The starting design is an antibody Fv set against a mostly helical face of a DUF2624 domain-containing protein from Bacillaceae, possibly a single domain of it.

Target sequence: MKFLQHFINQRVQTITAEELLKYADGLDIPLRRREAEEIAFRLRRRRVDLFDEYQREELLREVADITGEQTARKLQKLLAMFE

Starting design: VH: EVQLQQSGAELVKPGASVKLSCTASGFLSFLLAMHWVKQRPEQGLEWIGRIAMLLGSTKYDPKFQGKATITADTSSNTAYLQLSSLTSEDTAVYYCARTRSLDYWGQGTTLTVSS VL: DIVLTQSQKFMSTSVGDRVSVTCKASQNVEEELAWYQQKPGQSPKALIYSTSNRYSGVPDRFTGSGSGTDFTLTISNVQSEDLAEYFCQQYDDYPFTFGGGTKLEIK

Structure prediction before any mutation:
């Protein structure tokens, strides 16, 4: 579990909008290109640990602002699968 | 390096069913969608559908609903295309392709439906 | 369904020339347009995604352009190995659809 979490956190640091769109499609998460670009831009501006509860909640709030609550909830459920 | 390896050619009779497979290489490939595409010489390329490999959820072109069933085995990174009630119209090459932009394609599986 | 029309089924050209393959969508597909190359007897190979982005390993002479409903794949300095059929595909909305293809012949 911690190995997979570490790998996910590393990928997030350099993830592109195109990669976000590919994973969103593969994980059945609705995501538009403009939304993916904004999310990727925000992720590059800081270091995020998706498995720290406070940092995850901050990110999920930002995702909800960009994409809406439904997409953010799907992401939240997905991240819980890897805890 | 990503590779998509498809099962071998099939020769089947009308009315039968067939199950084609596509195995993806690569770490965490189960986080990506797998797509299936049909190609007939005179008809070009037709998108059949796709599966979210981890979740098992599918989307189909309505033309293939009832004809095609897409499944996956996440542990082996393998997607399957089952075709039922085969007719001569199902004779084609079938490709798997990875992700929404179809960035990698399998080698294709030739299906021949003949009496 | 979104219809993609490649109006020319065949195009003939010579090595060193510049050729443009067109694709017209029946509705706006934003930037979600891809191009594929299929050589005789082979699987399709991805060339371009998101209208203009080349995949790694695709030569610079392949460029994608356009927006919304009108898209173009331009091959500059055509080489003999560019003999193939070229397809556009939209992935903006389900079901995903392909253009009918354009066969490029080299004199």
């Amino acid at each position: 579990m911690k190995f997979l979490q570490h790998f996910i956190n590393q990928r997030v640091q350099t993830i592109t909008a195109e990669e976000l769109l590919k994973y969103a499609d593969g994980l059945d998460i609705p995501l538009r290109r403009r939304e993916a670009e904004e999310i990727a831009f925000r992720l590059r501006r800081r270091r995020v640990d998706l498995f720290d509860e406070y940092q995850r909640e901050e990110l999920l709030r930002e995702v909800a602002d960009i994409t809406g609550e439904q997409t953010a909830r799907k992401l939240q459920k997905l991240l819980a699968m890897f805890e | 390096e990503v590779q998509l390896q498809q099962s071998g050619a099939e020769l089947v009779k009308p009315g039968a069913s067939v199950k084609l497979s596509c195995t993806a290489s690569g770490f965490l490939s189960f986080l990506l969608a797998m797509h299936w595409v049909k190609q007939r010489p005179e008809q070009g390329l037709e998108w059949i559908g796709r599966i979210a490999m981890l979740l098992g959820s599918t989307k189909y072109d309505p033309k293939f609903q009832g004809k095609a069933t897409i499944t996956a085995d996440t542990s082996s990174n393998t997607a399957y295309l089952q075709l039922s009630s085969l007719t001569s119209e199902d004779t084609a090459v079938y490709y798997c392709a990875r992700t929404r932009s179809l960035d990698y394609w399998g080698q294709g599986t030739t299906l021949t439906v003949s009496s | 369904d979104i219809v993609l029309t490649q109006s020319q089924k065949f195009m003939s050209t010579s090595v060193g020339d510049r050729v443009s393959v067109t694709c017209k969508a029946s509705q706006n597909v934003e930037e979600e347009l891809a191009w594929y190359q299929q050589k005789p007897g082979q699987s399709p190979k991805a060339l371009i995604y998101s209208t203009s982005n080349r995949y790694s390993g695709v030569p610079d002479r392949f460029t994608g352009s356009g927006s919304g409903t009108d898209f173009t794949l331009t091959i500059s300095n055509v080489q003999s190995e560019d003999l193939a059929e070229y397809f556009c595909q939209q992935y903006d909305d389900y079901p995903f659809t392909f253009g009918g293809g354009t066969k490029l012949e080299i004199k």

All structures and binding changes here are computational predictions, not experimental observations. H: and L: mark the binder's heavy and light chains, and target residues have no prefix. Numbering runs sequentially along each chain rather than by an antibody scheme.

CDR-H1 lays H:Phe27, H:Leu28, H:Leu31 and H:Leu32 across a largely hydrophobic surface that includes Phe7 and Tyr23. In CDR-H2, H:Leu54 and H:Leu55 cover Leu27, while H:Arg50 forms salt bridges with Asp25 and Asp28. CDR-H3 pairs H:Asp103 with Lys22, but also puts H:Arg98 near that lysine and H:Arg100 near Arg33. The light chain adds polar contacts, including a salt bridge from L:Glu32 to Arg33.

The predicted interaction between the target and the H:A52S plus H:S101T variant benefits. H:Ala52 only grazes Asp25 and Gly26, whereas serine hydrogen-bonds to the Gly26 backbone. H:Ser101 is similarly marginal, but threonine rests against Lys22 and hydrogen-bonds to it. Nearby, H:Arg100 gains a salt bridge with Glu18, and H:Arg98 no longer crowds Lys22. Both new hydrogen bonds plausibly help, though their effects cannot be separated. This variant becomes the current lead.

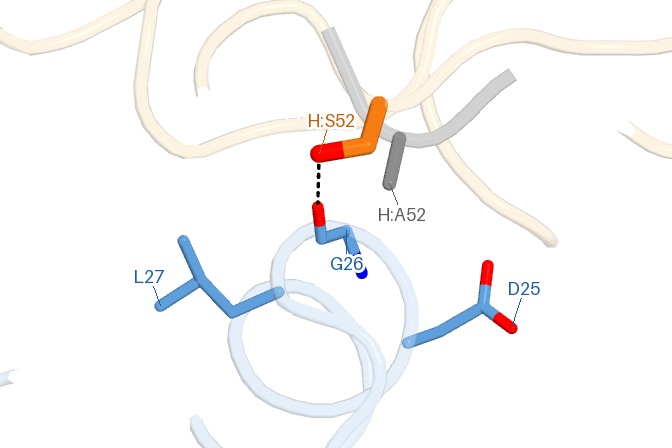
H:A52S beside Asp25, Gly26 and Leu27, with the old side chain in gray, the new one in orange and target residues in blue. The close-ups each come from a single predicted structure, whose polar contacts are dashed; only those that persist from model to model count as bonds in the text.

With H:F30Y and H:T101S in place, predicted binding falls. In CDR-H1, H:Phe30 leans on Phe82, but tyrosine finds no lasting partner. Returning H:101 to serine gives up the hydrogen bond and packing with Lys22, and H:Arg100 loses its bridge to Glu18. Threonine's methyl group may help orient its hydroxyl, although either mutation could explain the decline. The current lead stays.

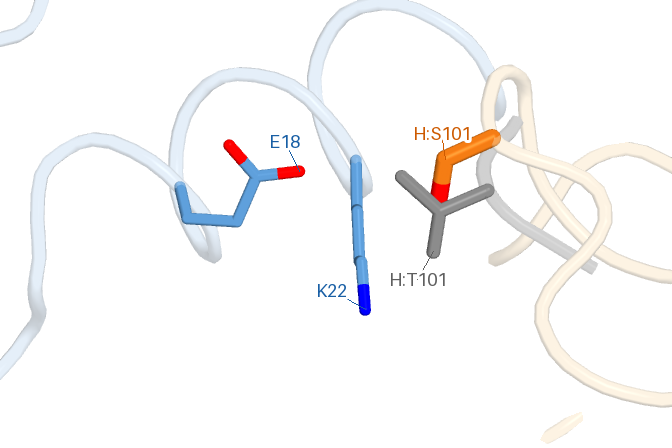
H:T101S beside Glu18 and Lys22.

The H:R50L plus H:L55D variant is one to drop, predicted to bind far worse. It has no reliable placement on the target, so only the old contacts offer clues. H:Arg50 engages Asp28 and the Asp25 backbone through polar bonds that a leucine side chain cannot make. H:Leu55 lies against Leu27 and Asp28, where aspartate would probably sacrifice packing and meet repulsion.

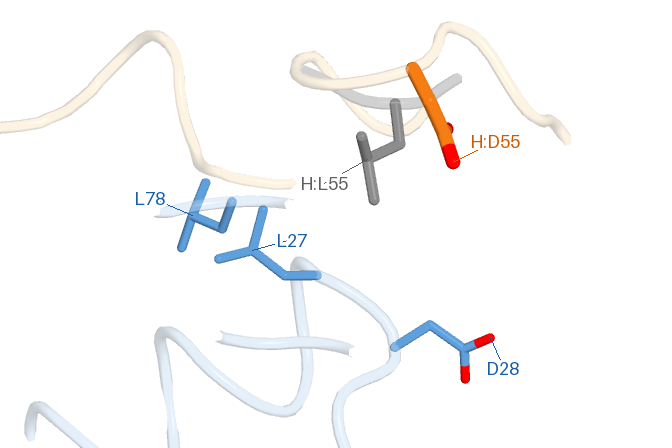
H:L55D with Leu27, Asp28 and Leu78.

The target's modelled interaction with the H:R100Y plus L:F96L variant improves. H:Arg100 lies along Leu21, Lys22 and Asp25 and bridges to Glu18, but holds its positive charge near Arg33. Tyrosine keeps the packing and hydrogen-bonds to Glu18, so a neutral ring may fill the same space without the repulsion. Neither side chain at L:96, in CDR-L3, touches the target consistently, though an indirect effect is possible. Both mutations enter the current lead.

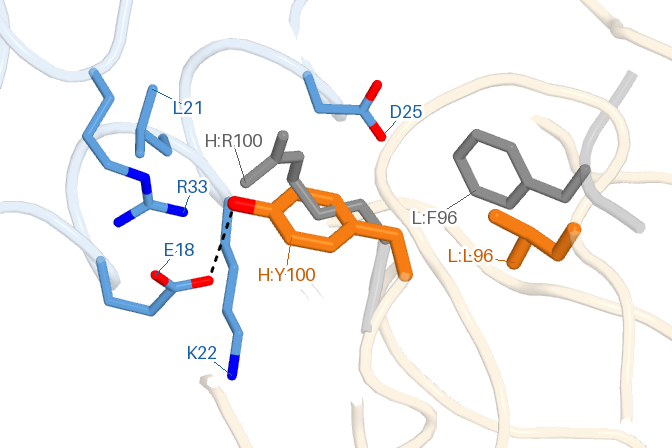
H:R100Y and L:F96L with Glu18, Leu21, Lys22, Asp25 and Arg33.

With H:F27V and L:E31Q in place, computed binding rises. H:Phe27 spans Phe3, Leu4 and Phe7, while valine reaches only Phe7, and H:Leu28 lets go of Leu4. In CDR-L1, L:31 has no stable contact as either glutamate or glutamine. The contacts do not explain this gain. Both mutations are carried forward.

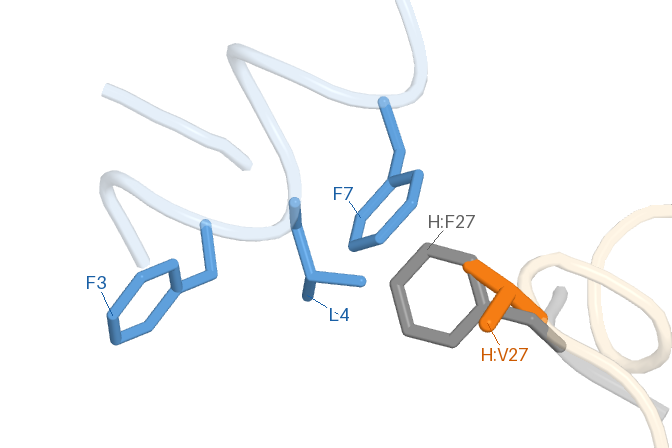
H:F27V beside Phe3, Leu4 and Phe7.

The H:F30Y plus H:L32M variant brings no clear gain or loss in predicted binding. H:Phe30 sits against Leu4 and Phe82, while tyrosine just brushes Phe82. Methionine at H:32 keeps the leucine's contact with Tyr23 but not with Lys22. H:Leu28 picks up Leu4 and Phe82, which may compensate. The current lead is unchanged.

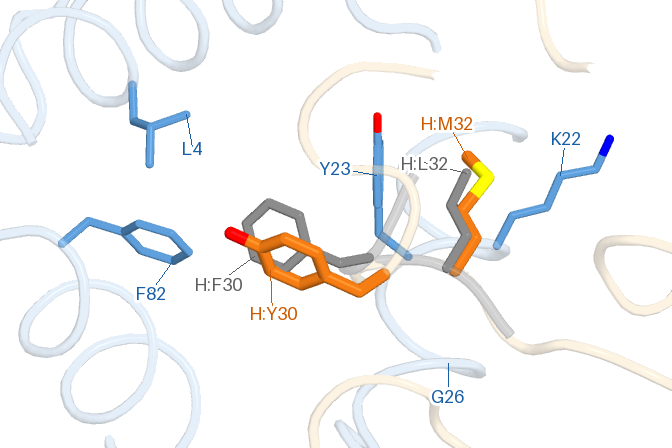
H:L32M and H:F30Y with Leu4, Lys22, Tyr23 and Phe82.

The predicted interaction between the target and the H:F30W plus H:D103Y variant suffers badly. Tryptophan loses the phenylalanine's hold on Leu4 and Phe82, and tyrosine forfeits the aspartate's salt bridge with Lys22. Neither settles against anything else, and new contacts around Asp25 do not rescue the variant. Losing a hydrophobic contact and a charge pair together is the likely cost, and neither mutation is kept.

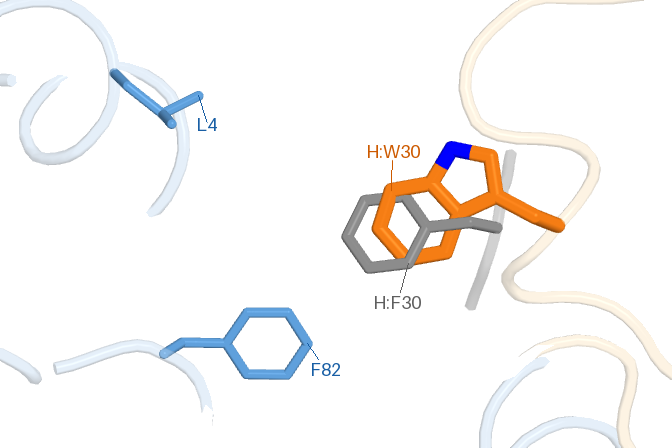
H:F30W with Leu4 and Phe82.

With H:L28F and H:F30L in place, modelled binding weakens. Phenylalanine at H:28 meets Phe7 and Ile8 just as leucine does, so its bulk adds no new partner. The smaller H:Leu30 loses Leu4 and Phe82, and H:Val27 comes away from Phe7. The swap seems to cover this hydrophobic patch less well, and it is set aside.

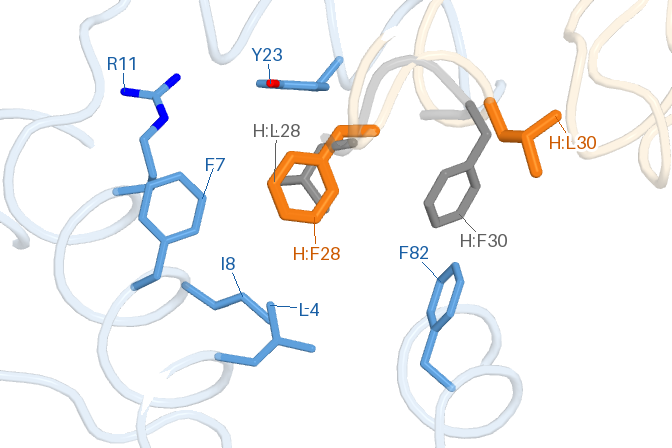
H:L28F and H:F30L with Leu4, Phe7, Ile8 and Phe82.

The H:L28Y plus H:Y100E variant is a drop, with far weaker binding expected. Position H:28 shifts from Phe7 and Ile8 to Phe3, Leu4 and Phe7, while neighbouring H:Val27 and H:Phe30 lose contacts. Glutamate at H:100 abandons the tyrosine's packing with Leu21 and Lys22 and sits against the like-charged Asp25. Repulsion there and a disturbed CDR-H1 may both contribute.

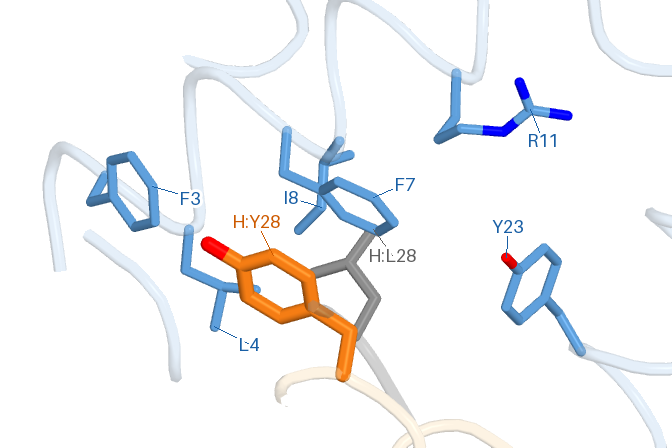
H:L28Y with Phe3, Leu4, Phe7 and Ile8.

The target's computed interaction with the H:L54F plus L:Y49K variant suffers heavily. H:Phe54 keeps the leucine's contacts with Leu27 and Met81 and adds Leu78 and Phe82. At framework position L:49, lysine stays against Glu18 as tyrosine does and adds a salt bridge, but brings its charge close to Lys22. That repulsion, or crowding by the larger ring, may outweigh what looks like a richer interface. The current lead stands.

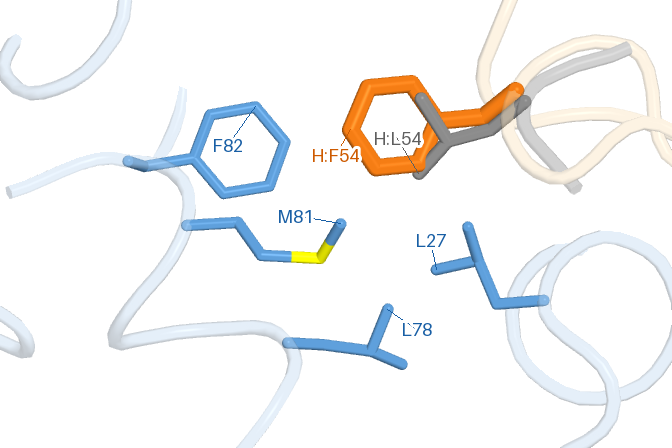
H:L54F with Leu27, Leu78, Met81 and Phe82.

With H:A33Q and H:D103E in place, predicted binding falls sharply, and the complex cannot be modelled with confidence. H:Ala33 in CDR-H1 lightly touches Asp25 and Gly26, where glutamine may not fit. Glutamate preserves the charge of H:Asp103, but its extra length could misalign the bridge to Lys22. Both explanations are tentative, and the pair is discarded.

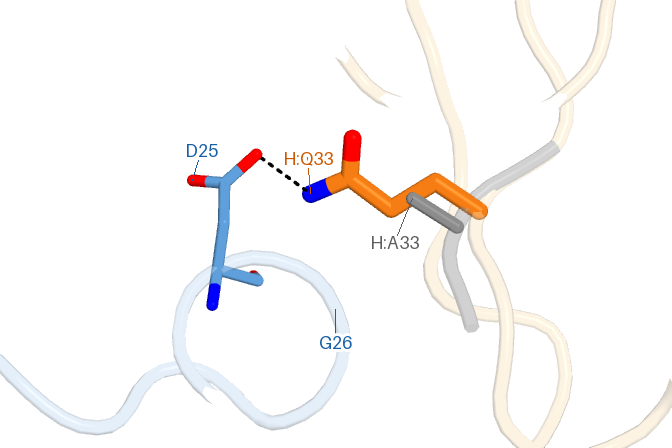
H:A33Q with Asp25 and Gly26.

The H:L55E plus H:D103W variant is dropped, as it is predicted to bind much worse. No dependable bound arrangement emerges. Judging from the current lead, glutamate would replace a leucine resting on Leu27 with a negative charge beside Asp28, while tryptophan would remove the charged partner of Lys22.

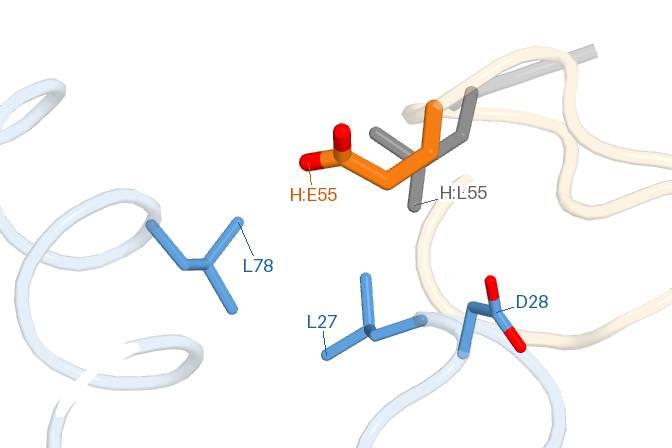
H:L55E with Leu27, Asp28 and Leu78.

The modelled interaction between the target and the H:Y100D plus H:T101I variant deteriorates greatly, and its geometry is too uncertain to read. Aspartate would presumably lose the ring's broad contact with Leu21, Lys22 and Asp25 and repel the last of these. Isoleucine is branched like threonine but lacks a hydroxyl for Lys22. Neither is retained.

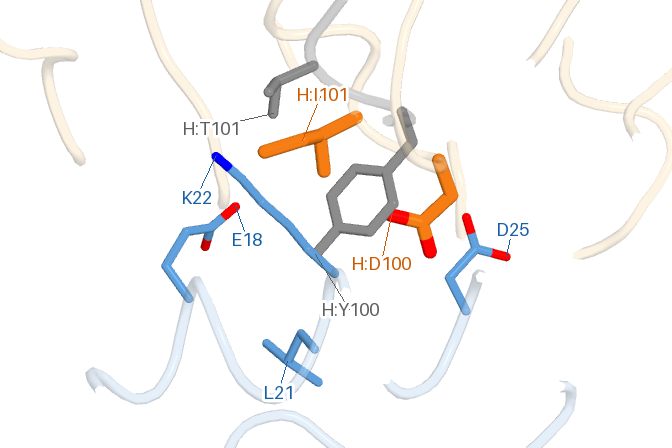
H:Y100D and H:T101I with Glu18, Leu21, Lys22 and Asp25.

With H:S57N and H:T99D in place, expected binding drops steeply. Locally, little changes: H:57 in CDR-H2 still hydrogen-bonds to Asp28, and H:99 in CDR-H3 still lies against Lys22. However, the binder shifts on the target. Despite a new bridge from H:Lys59 to Asp28, CDR-H1 loses contacts at Phe7, Tyr23 and Phe82, and H:Arg98 approaches Lys22 again. The cost probably lies in this displacement, and the current lead remains.

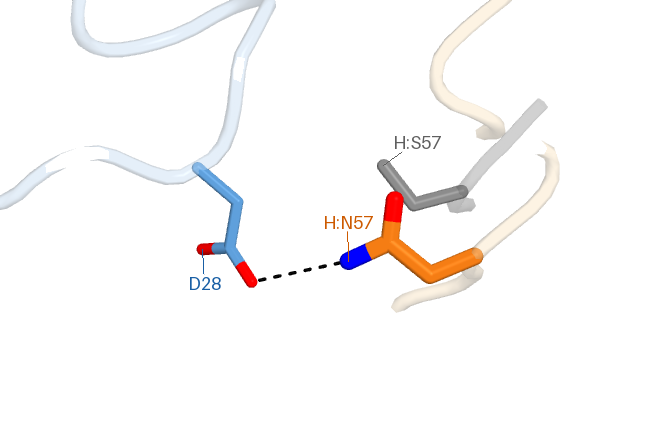
H:S57N beside Asp28.

The H:L55I plus H:Y100S variant is not a keeper, since its computed binding is weaker. Isoleucine preserves the leucine's contacts with Leu27 and Asp28. Serine at H:100 loses Leu21 and Lys22 and scarcely reaches Asp25, which makes the missing ring the likelier cause, though it is not tested alone.

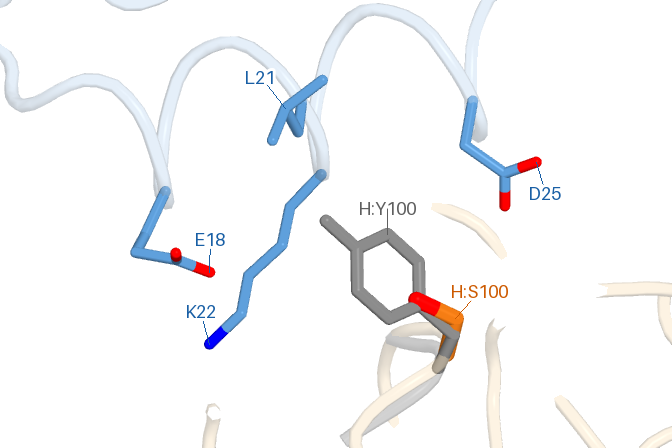
H:Y100S with Glu18, Leu21, Lys22 and Asp25.

The best design overall carries H:F27V, H:A52S, H:R100Y, H:S101T, L:E31Q and L:F96L. It is predicted to bind far better than the starting design, with a confidently modelled interface.

Final design: VH: EVQLQQSGAELVKPGASVKLSCTASGVLSFLLAMHWVKQRPEQGLEWIGRISMLLGSTKYDPKFQGKATITADTSSNTAYLQLSSLTSEDTAVYYCARTYTLDYWGQGTTLTVSS VL: DIVLTQSQKFMSTSVGDRVSVTCKASQNVEQELAWYQQKPGQSPKALIYSTSNRYSGVPDRFTGSGSGTDFTLTISNVQSEDLAEYFCQQYDDYPLTFGGGTKLEIK

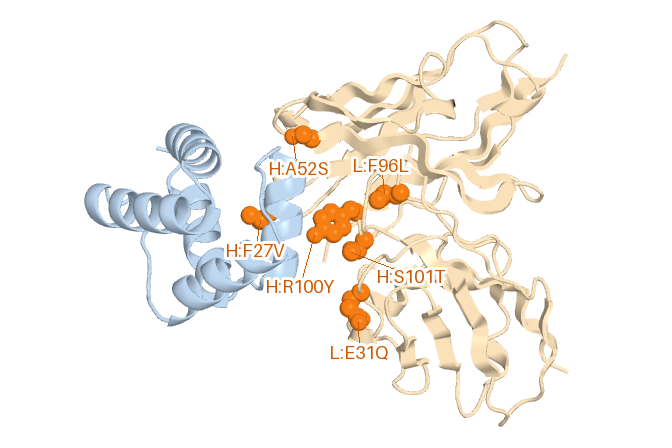
The whole final complex, with the target in pale blue, the binder in pale orange and side chains that differ from the start as orange spheres.

The predictions favor a binder that combines fitted hydrophobic packing with well-placed polar partners, although paired mutations leave each position's share uncertain. In CDR-H1, that means nonpolar side chains at H:27, H:28 and H:30 to H:32 over Leu4, Phe7, Ile8, Tyr23 and Phe82. Valine suffices at H:27, and phenylalanine holds its contacts best at H:30. Leucines at H:54 and H:55 cover Leu27.

Along Asp25 to Asp28, the favored partners are the positive H:Arg50 and the hydroxyl-bearing H:Ser52, H:Ser57 and L:Tyr94. Around Lys22, they are a neutral aromatic at H:100, threonines at H:99 and H:101, and aspartate at H:103, flanked by L:Tyr49 on Glu18 and L:Glu32 on Arg33. The predictions argue against acids at H:55, H:99 or H:100, a small side chain at H:100, and replacing H:Arg50 or H:Asp103. They also suggest caution with extra bulk at H:30, H:33 or H:54 and with positive charge near Lys22.